The target was an addiction module toxin of the RelE/StbE family from Roseococcus.

Target sequence: MSGELPVHWSPAALRDLDGVLAYLTAQNPLAAERLVEEILDASDSLATLAHRGKPGRVPGTREMLTDRPYVLVYRVEEGQGVRVLRLWHAAIIR

Starting antibody Fv, numbered sequentially along each chain: VH: EVQLVQSGAEVKKPGESLNISCKASGYTFTDYLIAWVRQLPGKGLEWMGIIDPEVSFIRYSPSFQGQVTISADKSISTAYLQWRSLKASDSAVYYCARVIPGGIGFDLWGRGTLVTVSS VL: QSVLTQPPSVSGAPGQRVTISCAGSSSNIGLSDTVYWYQQLPGTAPKLLIYGKNNRASGVPDRFSGSKSGTSASLAITGLQAEDEADYYCQSLDYKDGDQIVFGTGTKVTVL

Folding the sequences together gives this model.
Amino acid sequence: MSGELPVHWSPAALRDLDGVLAYLTAQNPLAAERLVEEILDASDSLATLAHRGKPGRVPGTREMLTDRPYVLVYRVEEGQGVRVLRLWHAAIIR
Amino acid sequence: EVQLVQSGAEVKKPGESLNISCKASGYTFTDYLIAWVRQLPGKGLEWMGIIDPEVSFIRYSPSFQGQVTISADKSISTAYLQWRSLKASDSAVYYCARVIPGGIGFDLWGRGTLVTVSS
Amino acid sequence: QSVLTQPPSVSGAPGQRVTISCAGSSSNIGLSDTVYWYQQLPGTAPKLLIYGKNNRASGVPDRFSGSKSGTSASLAITGLQAEDEADYYCQSLDYKDGDQIVFGTGTKVTVL
């Protein structure tokens, strides 16, 4: 039953996550921790559900909504797994 | 220091093309989104669109879709705003601004580029 | 197109408190958990003052504060000083007809 893909965050995506955490922590530290946990759980789900996101605005990417206004932008790379490219505020992509 | 450096003031005639620039320095250009904001003489601020230079994503405000072209050259950390054919109503100050990570506000602004279009 | 409505001008004497309203709707301020405020000194670019619930940007004095109630937001300036004479803009996200960044109409603060 193995079908897990490695999930990697690009340097840009990691900096996006740090920015989101800093932004939300300044406002509500407890909510920030919960949201980051939800984002990481969503990212981890891509190991077995790599196509759960919709086709993205950028060709070759997929987009997955989290429970908050943030969207994971990722690519499924043959032979390498899933690469998270960015974490956008949903308003950016509409 | 961290800054956005915009190209200088322009005096143009209707029908001419124009490309104005916004160069980032002191930070990693591709880590942030860049927005363009128009300010008509004596008026308020209008959001024109944004670009993510890391993944080459561009989104326009509906009011500016088809009116301008937003682009970037990440090899020189520069964003652009372009017109194919200027109108007198395009006379304004144009700002580039950096989007706050995690939000939709702007924490760093260029000094603005004054564009004057008259016959 | 949605717009956030601000009074065109407010004035106060040095040391006084002034407030600037930012009237929105259920599709923008009523749904957003954050409102941004900018100061634009004459002849200069806007500068971020307030973001989030009431977070001041770096270097902004604590006499500037923001608040939000229902579909409206407000910027308060206490201890008004001559250097506060500027234009002030609110900003929110409008969720109607696709999410859009919207600015307020702007308020000129005059120090008497």
């Amino acid at each position: 039953m193995s079908g897990e893909l490695p999930v990697h965050w690009s340097p840009a995506a990691l900096r996006d996550l740090d920015g989101v955490l800093a932004y939300l922590t300044a406002q509500n530290p407890l909510a920030a921790e919960r949201l980051v946990e939800e984002i990481l759980d969503a990212s981890d789900s891509l190991a077995t559900l790599a196509h759960r996101g919709k086709p993205g605005r950028v060709p070759g990417t997929r987009e997955m909504l989290t429970d908050r206004p943030y969207v994971l932008v990722y690519r499924v790379e043959e032979g390498q797994g899933v690469r998270v490219l960015r974490l956008w505020h949903a308003a950016i992509i509409r | 220091e961290v800054q956005l450096v915009q190209s200088g003031a322009e005096v143009k005639k209707p029908g001419e093309s124009l490309n104005i620039s916004c160069k980032a320095s002191g930070y990693t250009f591709t880590d942030y989104l860049i927005a363009w904001v128009r300010q008509l003489p004596g008026k308020g601020l209008e959001w024109m669109g944004i670009i993510d230079p890391e993944v080459s994503f561009i989104r326009y405000s509906p009011s500016f879709q088809g009116q301008v072209t937003i682009s970037a050259d990440k090899s020189i950390s520069t964003a652009y705003l372009q017109w194919r054919s200027l109108k007198a109503s395009d006379s304004a100050v144009y700002y580039c601004a950096r989007v706050i990570p995690g939000g939709i506000g702007f924490d760093l602004w260029g000094r603005g580029t004054l564009v004057t279009v008259s016959s | 197109q949605s717009v956030l409505t601000q009074p065109p001008s407010v004035s106060g004497a040095p040391g006084q408190r002034v407030t600037i309203s930012c009237a929105g709707s259920s599709s923008n301020i009523g749904l957003s958990d954050t409102v941004y405020w900018y100061q634009q000194l004459p002849g200069t670019a806007p500068k971020l003052l307030i973001y989030g619930k009431n977070n001041r940007a770096s270097g902004v004095p604590d006499r500037f504060s923001g608040s939000k109630s229902g579909t409206s937001a407000s910027l308060a300036i206490t201890g008004l000083q001559a250097e506060d004479e500027a234009d002030y803009y609110c900003q929110s996200l409008d969720y109607k007809d696709g999410d859009q960044i919207v600015f307020g109409t702007g308020t000129k603060v005059t120090v008497l």

All structures and outcomes here were computed, and none rests on a measured affinity.

## Light-chain T34E

We begin in CDR-L1, with T34E. The original light-chain Thr34 only grazed the target's Tyr23. With this mutation, predicted binding was improved, and the variant became the parent. Glu34 formed hydrogen bonds with the target's Tyr23 and His89, probably because its longer side chain could carry an acceptor to both rings.

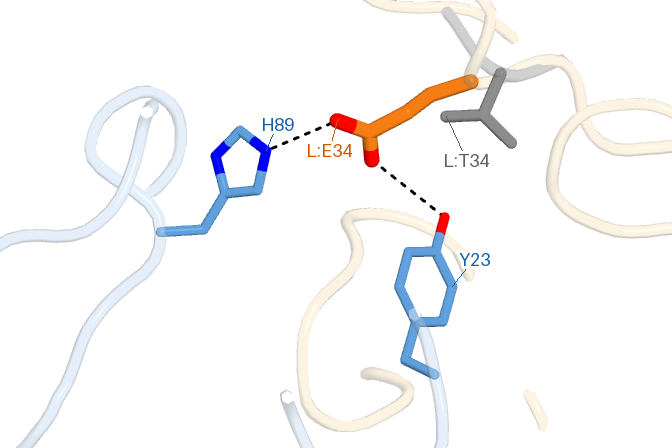
Light-chain T34E beside the target's Tyr23 and His89, with the old side chain in gray, the new one in orange and target residues in blue. Only one of the repeated predictions is pictured each time, with dashes for its possible hydrogen bonds; the description keeps to bonds found in a majority of the models.

## Light-chain Y36I

Two positions along, Y36I replaced light-chain Tyr36, which hydrogen-bonded to the target's Tyr23. The variant ranked worse and was set aside. Ile36 made no lasting contact, and light-chain Glu34 lost its bond to the target's His89. The tyrosine hydroxyl may have helped organize a polar network that isoleucine could not join.

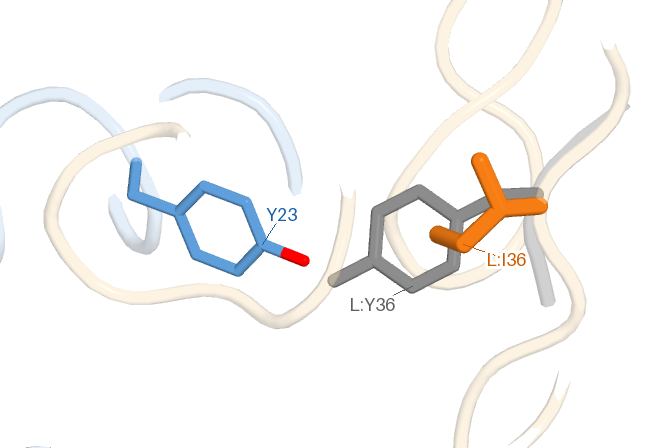
Light-chain Y36I, shown with the target's Tyr23.

## Heavy-chain E54L

Now to CDR-H2 and E54L. Heavy-chain Glu54 lay against the target's Ala12 and Arg86, without forming a salt bridge. The modelled interface improved, making this variant the new parent. Leu54 kept only the Arg86 contact. Arginine has a hydrocarbon stem, and leucine could plausibly cover it without the cost of partly burying an unpaired charge.

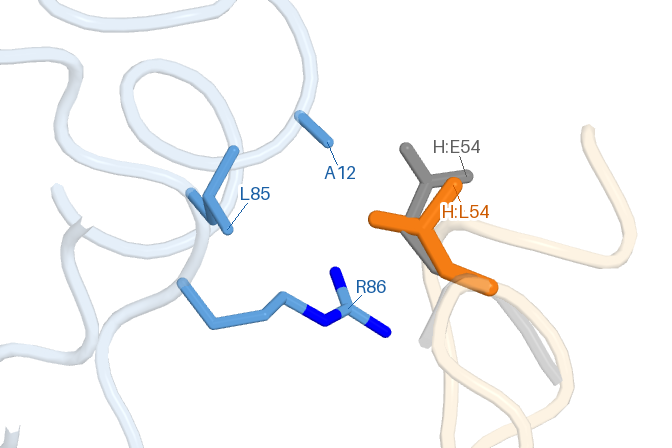
Heavy-chain E54L near the target's Ala12, Leu85 and Arg86.

## Light-chain E34S

E34S shortened light-chain Glu34, the residue linking the target's Tyr23 and His89. Predicted binding was weaker, so the glutamate stayed. Ser34 still hydrogen-bonded to Tyr23 but not to His89. Like the original threonine, serine seemed too short to span the two.

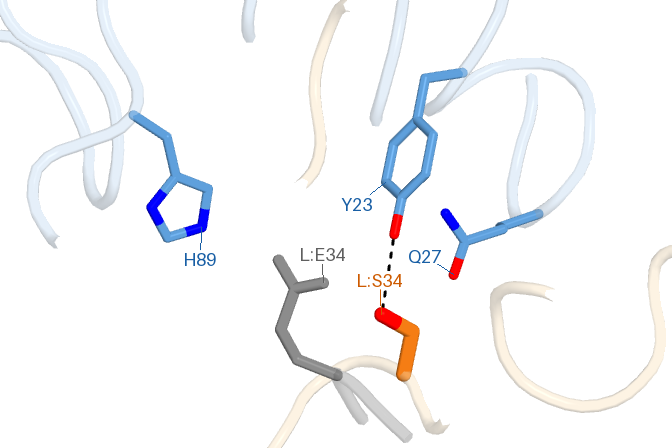
Light-chain E34S with the target's Tyr23, Gln27 and His89.

## Heavy-chain I104V/light-chain Y51S

This variant changed both chains, with I104V/Y51S. Heavy-chain Ile104, in CDR-H3, rested on the target's His89 and Ile92, while light-chain Tyr51, in the framework, covered the target's Tyr23 and Ala26. The pair was predicted to diminish binding and was not kept.

Val104 held on to His89 alone, and Ser51 merely brushed the target's Tyr23 and Gln27. Heavy-chain Ile100 and Pro101 also lost their contacts with the target's Tyr23 and Gly19, respectively. Shrinking both side chains may have loosened the packing, though this variant could not apportion the effect.

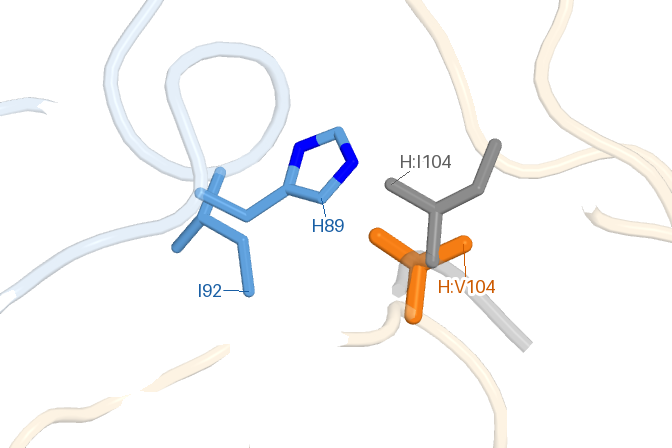
Heavy-chain I104V, one mutation of the pair, beside the target's His89 and Ile92.

## Heavy-chain G102Q

G102Q added a side chain in CDR-H3, where heavy-chain Gly102 hydrogen-bonded through its backbone to the target's Tyr70. The modelled interface deteriorated sharply, and the parent stood.

Gln102 kept that bond, touched the target's Asp16, Gly19, Val20 and Tyr70, and hydrogen-bonded to its Asp16 and the backbone of its Leu87. Meanwhile, heavy-chain Pro101 came away from Gly19. Notice that the new contacts did not explain the result. Perhaps the site was too tight, or the loop needed a backbone shape that favors glycine.

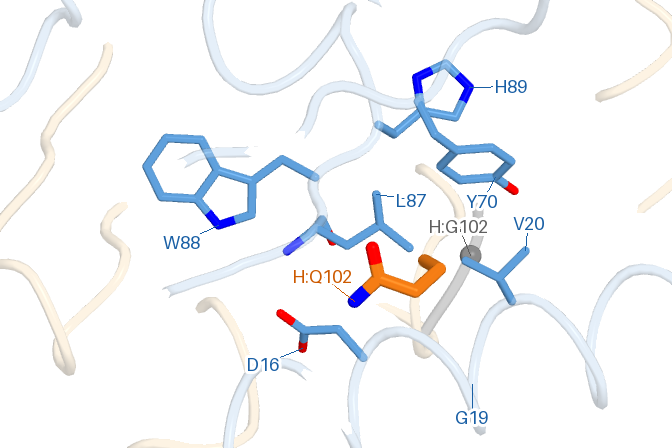
Heavy-chain G102Q among the target's Asp16, Gly19, Val20, Tyr70, Leu87, Trp88 and His89.

## Heavy-chain D31N/G103Y

Next came heavy-chain D31N/G103Y. Asp31, in CDR-H1, formed a salt bridge with the target's Arg15, and Gly103, in CDR-H3, skimmed the target's Tyr23, His89 and Ile92. Predicted binding was greatly reduced, and neither mutation was carried forward.

Asn31 touched the target's Ala12 and Arg15 and made a backbone hydrogen bond to its Arg86, but the salt bridge was gone. Tyr103 leaned on the target's Tyr23, which lost its hydrogen bonds to light-chain Glu34 and Tyr36. The missing charge, the intruding ring or both could have been responsible.

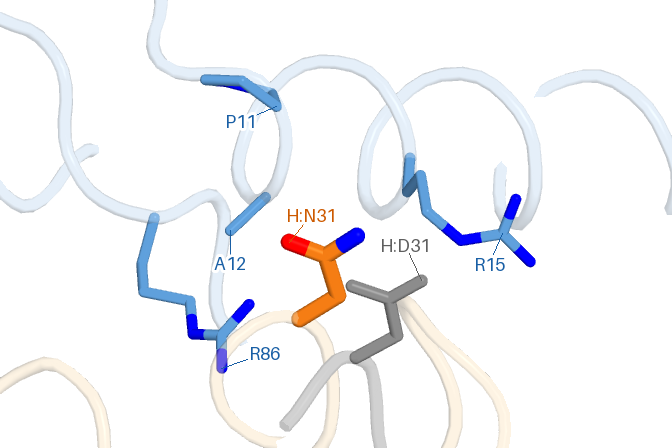
Heavy-chain D31N, from this double mutant, with the target's Pro11, Ala12, Arg15 and Arg86.

## Heavy-chain V55L/I104V

Heavy-chain V55L/I104V altered two hydrophobic residues. Val55, in CDR-H2, touched the target's Val58 and Trp88, and Ile104 touched its His89 and Ile92. Predicted binding was stronger, and both mutations entered the parent.

Leu55 lay against the target's Arg86 and Trp88, while Val104 preserved the isoleucine's contacts. Leucine's extra reach may have suited the arginine stem and indole ring, but neither mutation was tested alone. Valine was evidently acceptable at 104 here, which cast suspicion on light-chain Y51S in the earlier pair.

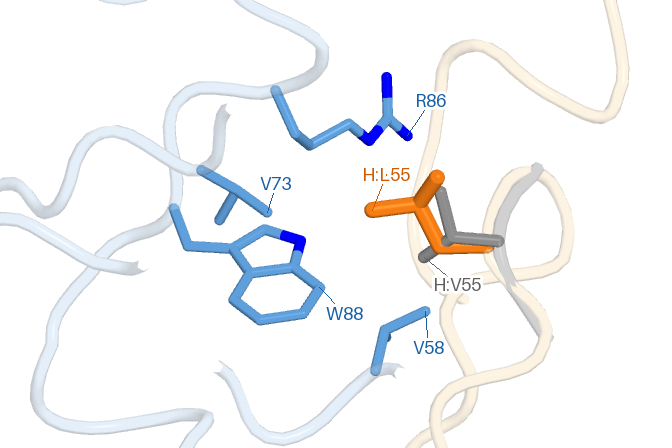
Heavy-chain V55L, one of the two mutations, near the target's Val58, Val73, Arg86 and Trp88.

## Heavy-chain G103S

G103S returned to heavy-chain Gly103 and its glancing approach to the target's Tyr23, His89 and Ile92. This variant ranked worse, leaving the parent in place. Ser103 pressed against Tyr23, while heavy-chain Ile100 lost contact with that ring. Both serine and tyrosine at 103 thus coincided with Tyr23 losing other partners, suggesting little room for a side chain.

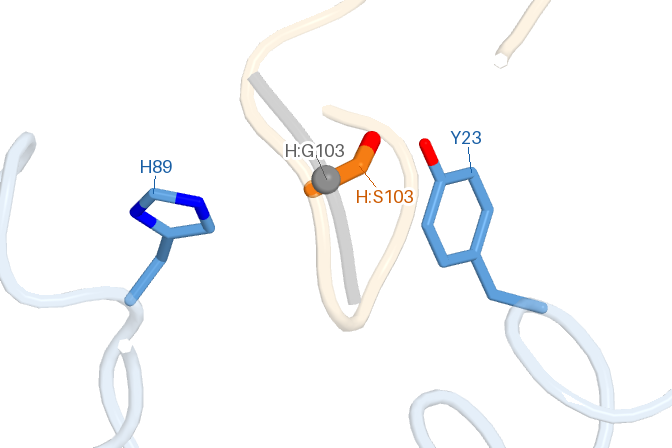
Heavy-chain G103S next to the target's Tyr23 and His89.

## Light-chain D99A

In CDR-L3, D99A removed the charge of light-chain Asp99. It had formed a salt bridge with the target's Arg94 in the starting design, but had no persistent contact in the parent. Predicted binding was essentially unchanged, and the mutation was not adopted. Ala99 touched the target's Ala91, while heavy-chain Phe57 replaced Val104 against the target's Ile92. These small shifts apparently mattered little.

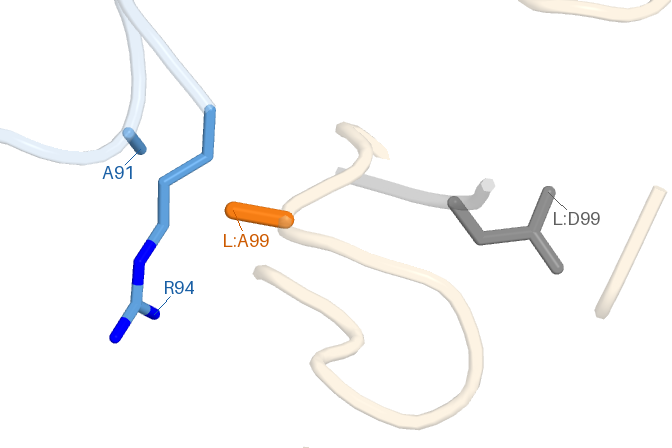
Light-chain D99A near the target's Ala91 and Arg94, with the parent laid onto the variant's pose.

## Heavy-chain D107E/light-chain D99A

D107E/D99A combined a longer acid at heavy-chain Asp107, in CDR-H3, with alanine at light-chain Asp99. Neither aspartate engaged the target consistently. The variant ranked about level with the parent, which was retained. Ala99 again met the target's Ala91, and Glu107 found no partner, so the interface probably changed very little.

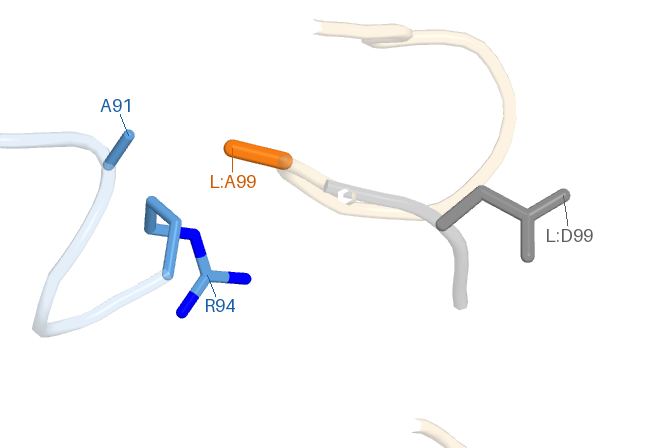
Light-chain D99A from this pair, with the target's Ala91 and Arg94 and the parent superimposed on the new pose.

## Light-chain L31A

L31A trimmed light-chain Leu31, a CDR-L1 residue with no regular target contact. The modelled interface was no better or worse, and the leucine remained. Ala31 also stayed clear, although light-chain Glu34 now rested against the target's Tyr23. Position 31 appeared to lie outside the binding surface.

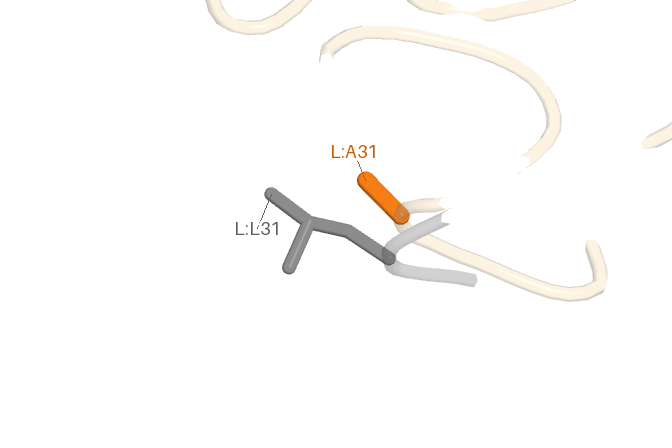
Light-chain L31A, with no target residue close enough to draw.

## Light-chain D97S/D99A

Light-chain D97S/D99A neutralized Asp97 and Asp99 in CDR-L3, neither of which had a stable hold on the target. Predicted binding held steady, and the parent was kept. Ser97 made no lasting contact, and Ala99 touched the target's Ala91. These negative charges seemed dispensable.

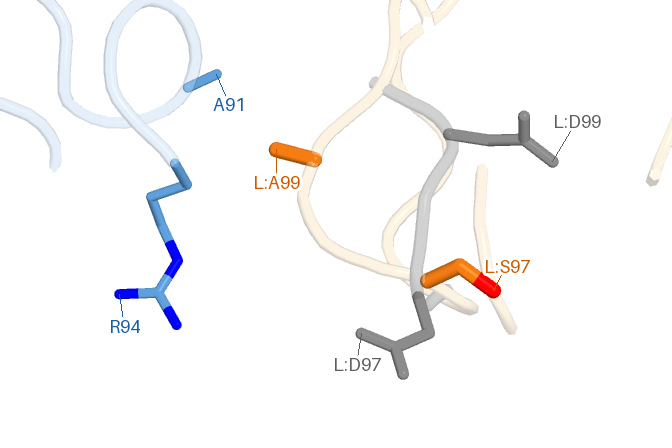
Light-chain D97S/D99A near the target's Ala91 and Arg94, with the parent overlaid on the variant's pose.

## Light-chain K96S

K96S took a positive charge from the same loop, where light-chain Lys96 stood apart from the target. The ranking hardly moved, so the lysine stayed. Ser96 was likewise unengaged, which probably explained the indifference. Heavy-chain Val99 gained a contact with the target's Ile92, to no evident benefit.

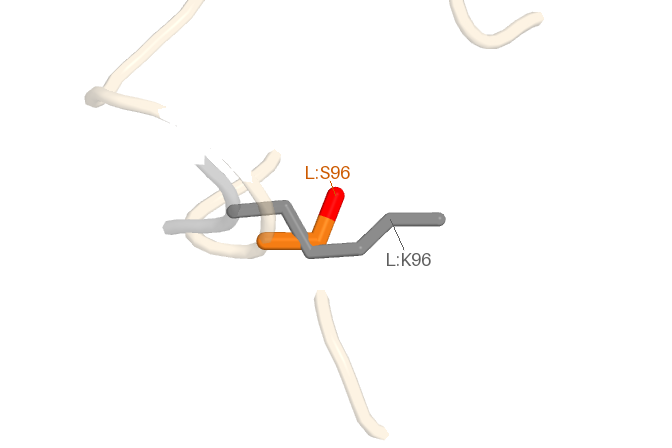
Light-chain K96S, too far from the target for any of its residues to appear.

## Light-chain S32T

Back in CDR-L1, S32T added a methyl group to light-chain Ser32, which had no consistent target partner. Predicted binding was about the same, and the variant was not taken forward. Thr32 stayed away too, presumably leaving the methyl nothing to cover. Added contacts from heavy-chain Val99 to the target's Ile92 and from light-chain Glu34 to its Tyr23 brought no clear gain.

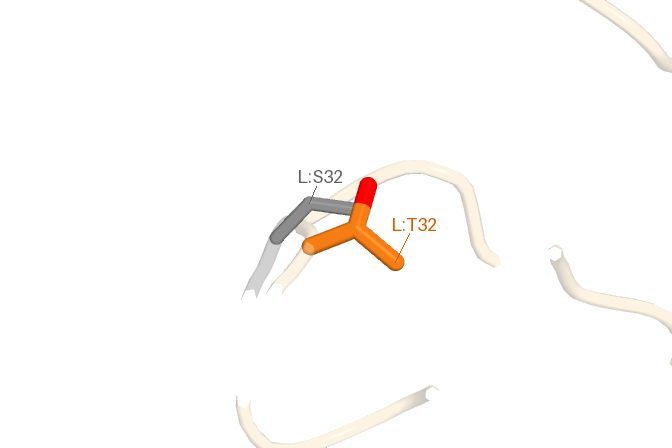
Light-chain S32T, with no target residue in drawing range.

## Heavy-chain L54F/L55F

Heavy-chain L54F/L55F put aromatic rings into CDR-H2. Both leucines touched the target's Arg86, and Leu55 also touched its Trp88. The modelled interface deteriorated, and the leucines were retained.

Phe54 met the target's Ala12 and Arg86, and Phe55 spread over its Val58, Val73, Leu85, Arg86 and Trp88. However, heavy-chain Arg59 lost its hydrogen bonds to the backbone of the target's Ile92 and Arg94. The added bulk may have shifted the loop, though neither ring could be singled out.

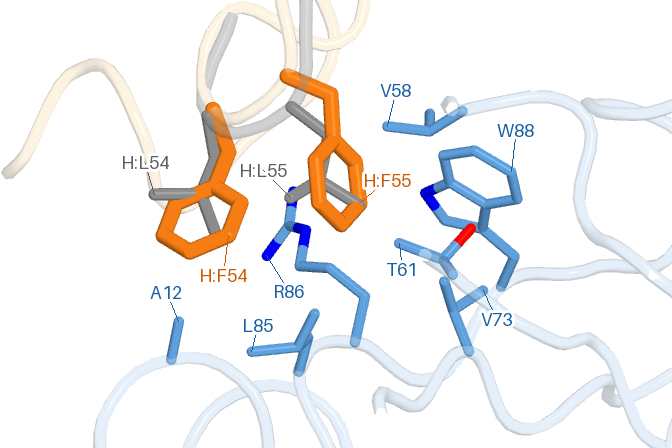
Heavy-chain L54F/L55F amid the target's Ala12, Val58, Thr61, Val73, Leu85, Arg86 and Trp88.

## Heavy-chain D107E

Here D107E appeared alone, at heavy-chain Asp107, which lacked a lasting target contact. Predicted binding was effectively unchanged, and the parent stayed as it was. Glu107 made no such contact either, as might be expected when the same charge moves slightly, away from the interface.

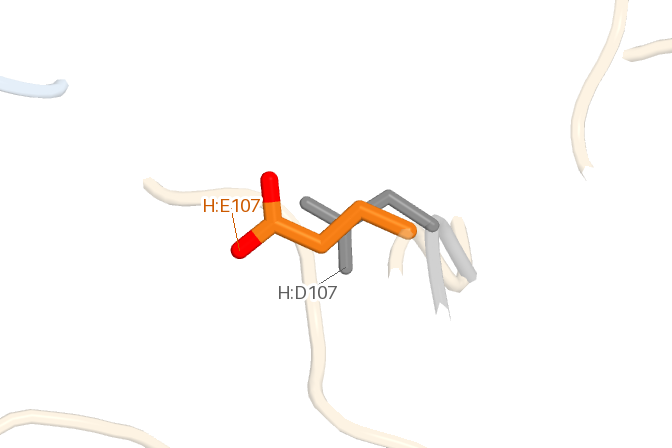
Heavy-chain D107E, with no target residue near enough to show.

## Heavy-chain D52Y

D52Y replaced heavy-chain Asp52 in CDR-H2. This residue formed a salt bridge with the target's Arg86, and both hydrogen-bonded to and rested against its Trp88. The variant ranked far worse and was dropped. It could not be placed reliably on the target, so its contacts were unknown. Tyrosine probably removed a key charge pair while crowding a site suited to a small acid.

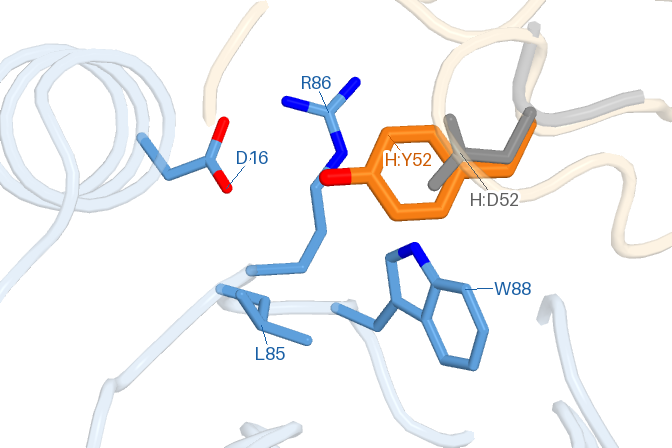
Heavy-chain D52Y, with the variant laid onto the parent's pose beside the target's Asp16, Leu85, Arg86 and Trp88.

## The resulting design and the target's preferences

The best design carried light-chain T34E and heavy-chain E54L/V55L/I104V. It ranked far better than the start, with a confidently modelled interface.

Final sequence: VH: EVQLVQSGAEVKKPGESLNISCKASGYTFTDYLIAWVRQLPGKGLEWMGIIDPLLSFIRYSPSFQGQVTISADKSISTAYLQWRSLKASDSAVYYCARVIPGGVGFDLWGRGTLVTVSS VL: QSVLTQPPSVSGAPGQRVTISCAGSSSNIGLSDEVYWYQQLPGTAPKLLIYGKNNRASGVPDRFSGSKSGTSASLAITGLQAEDEADYYCQSLDYKDGDQIVFGTGTKVTVL

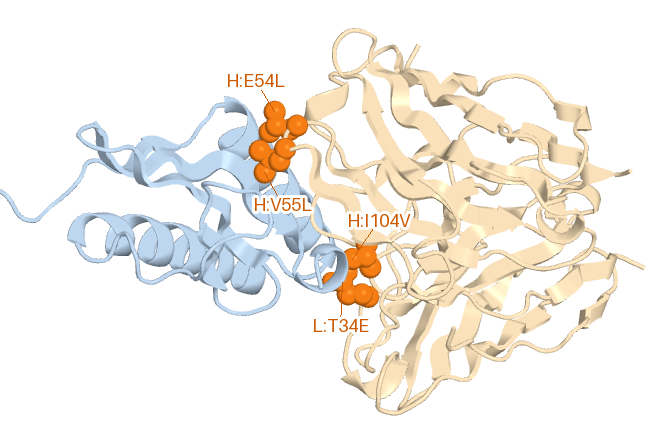
The final complex, with the target in pale blue, the binder in pale orange and the side chains that differ from the start as orange spheres.

So what did this target want? Around its Arg86 and Trp88, the predictions favored a small acid at heavy-chain 52, with medium-sized aliphatic residues at 54 and 55. Around its Tyr23 and His89, they favored glutamate at light-chain 34, long enough to bond to both, and tyrosine at 36. Light-chain Tyr51 and heavy-chain Asp31, the partner of the target's Arg15, also looked worth keeping, although each was changed only as part of a pair.

Toward the target's C-terminus, the favored design used heavy-chain Leu33, Ile50 and Val104 to cover Ile92, and heavy-chain Arg59 to bond to the backbone. Of these positions, only 104 was varied.

The mutations at light-chain 31, 32, 96, 97 and 99 and heavy-chain 107 made little predicted difference. The predictions disfavored adding side chains at heavy-chain Gly102 and Gly103, putting phenylalanines at both 54 and 55, and replacing Asp52 with a bulky ring. Above all, they favored side chains that fitted the available space and preserved their neighbors' hydrogen bonds, even over ones that touched more of the target.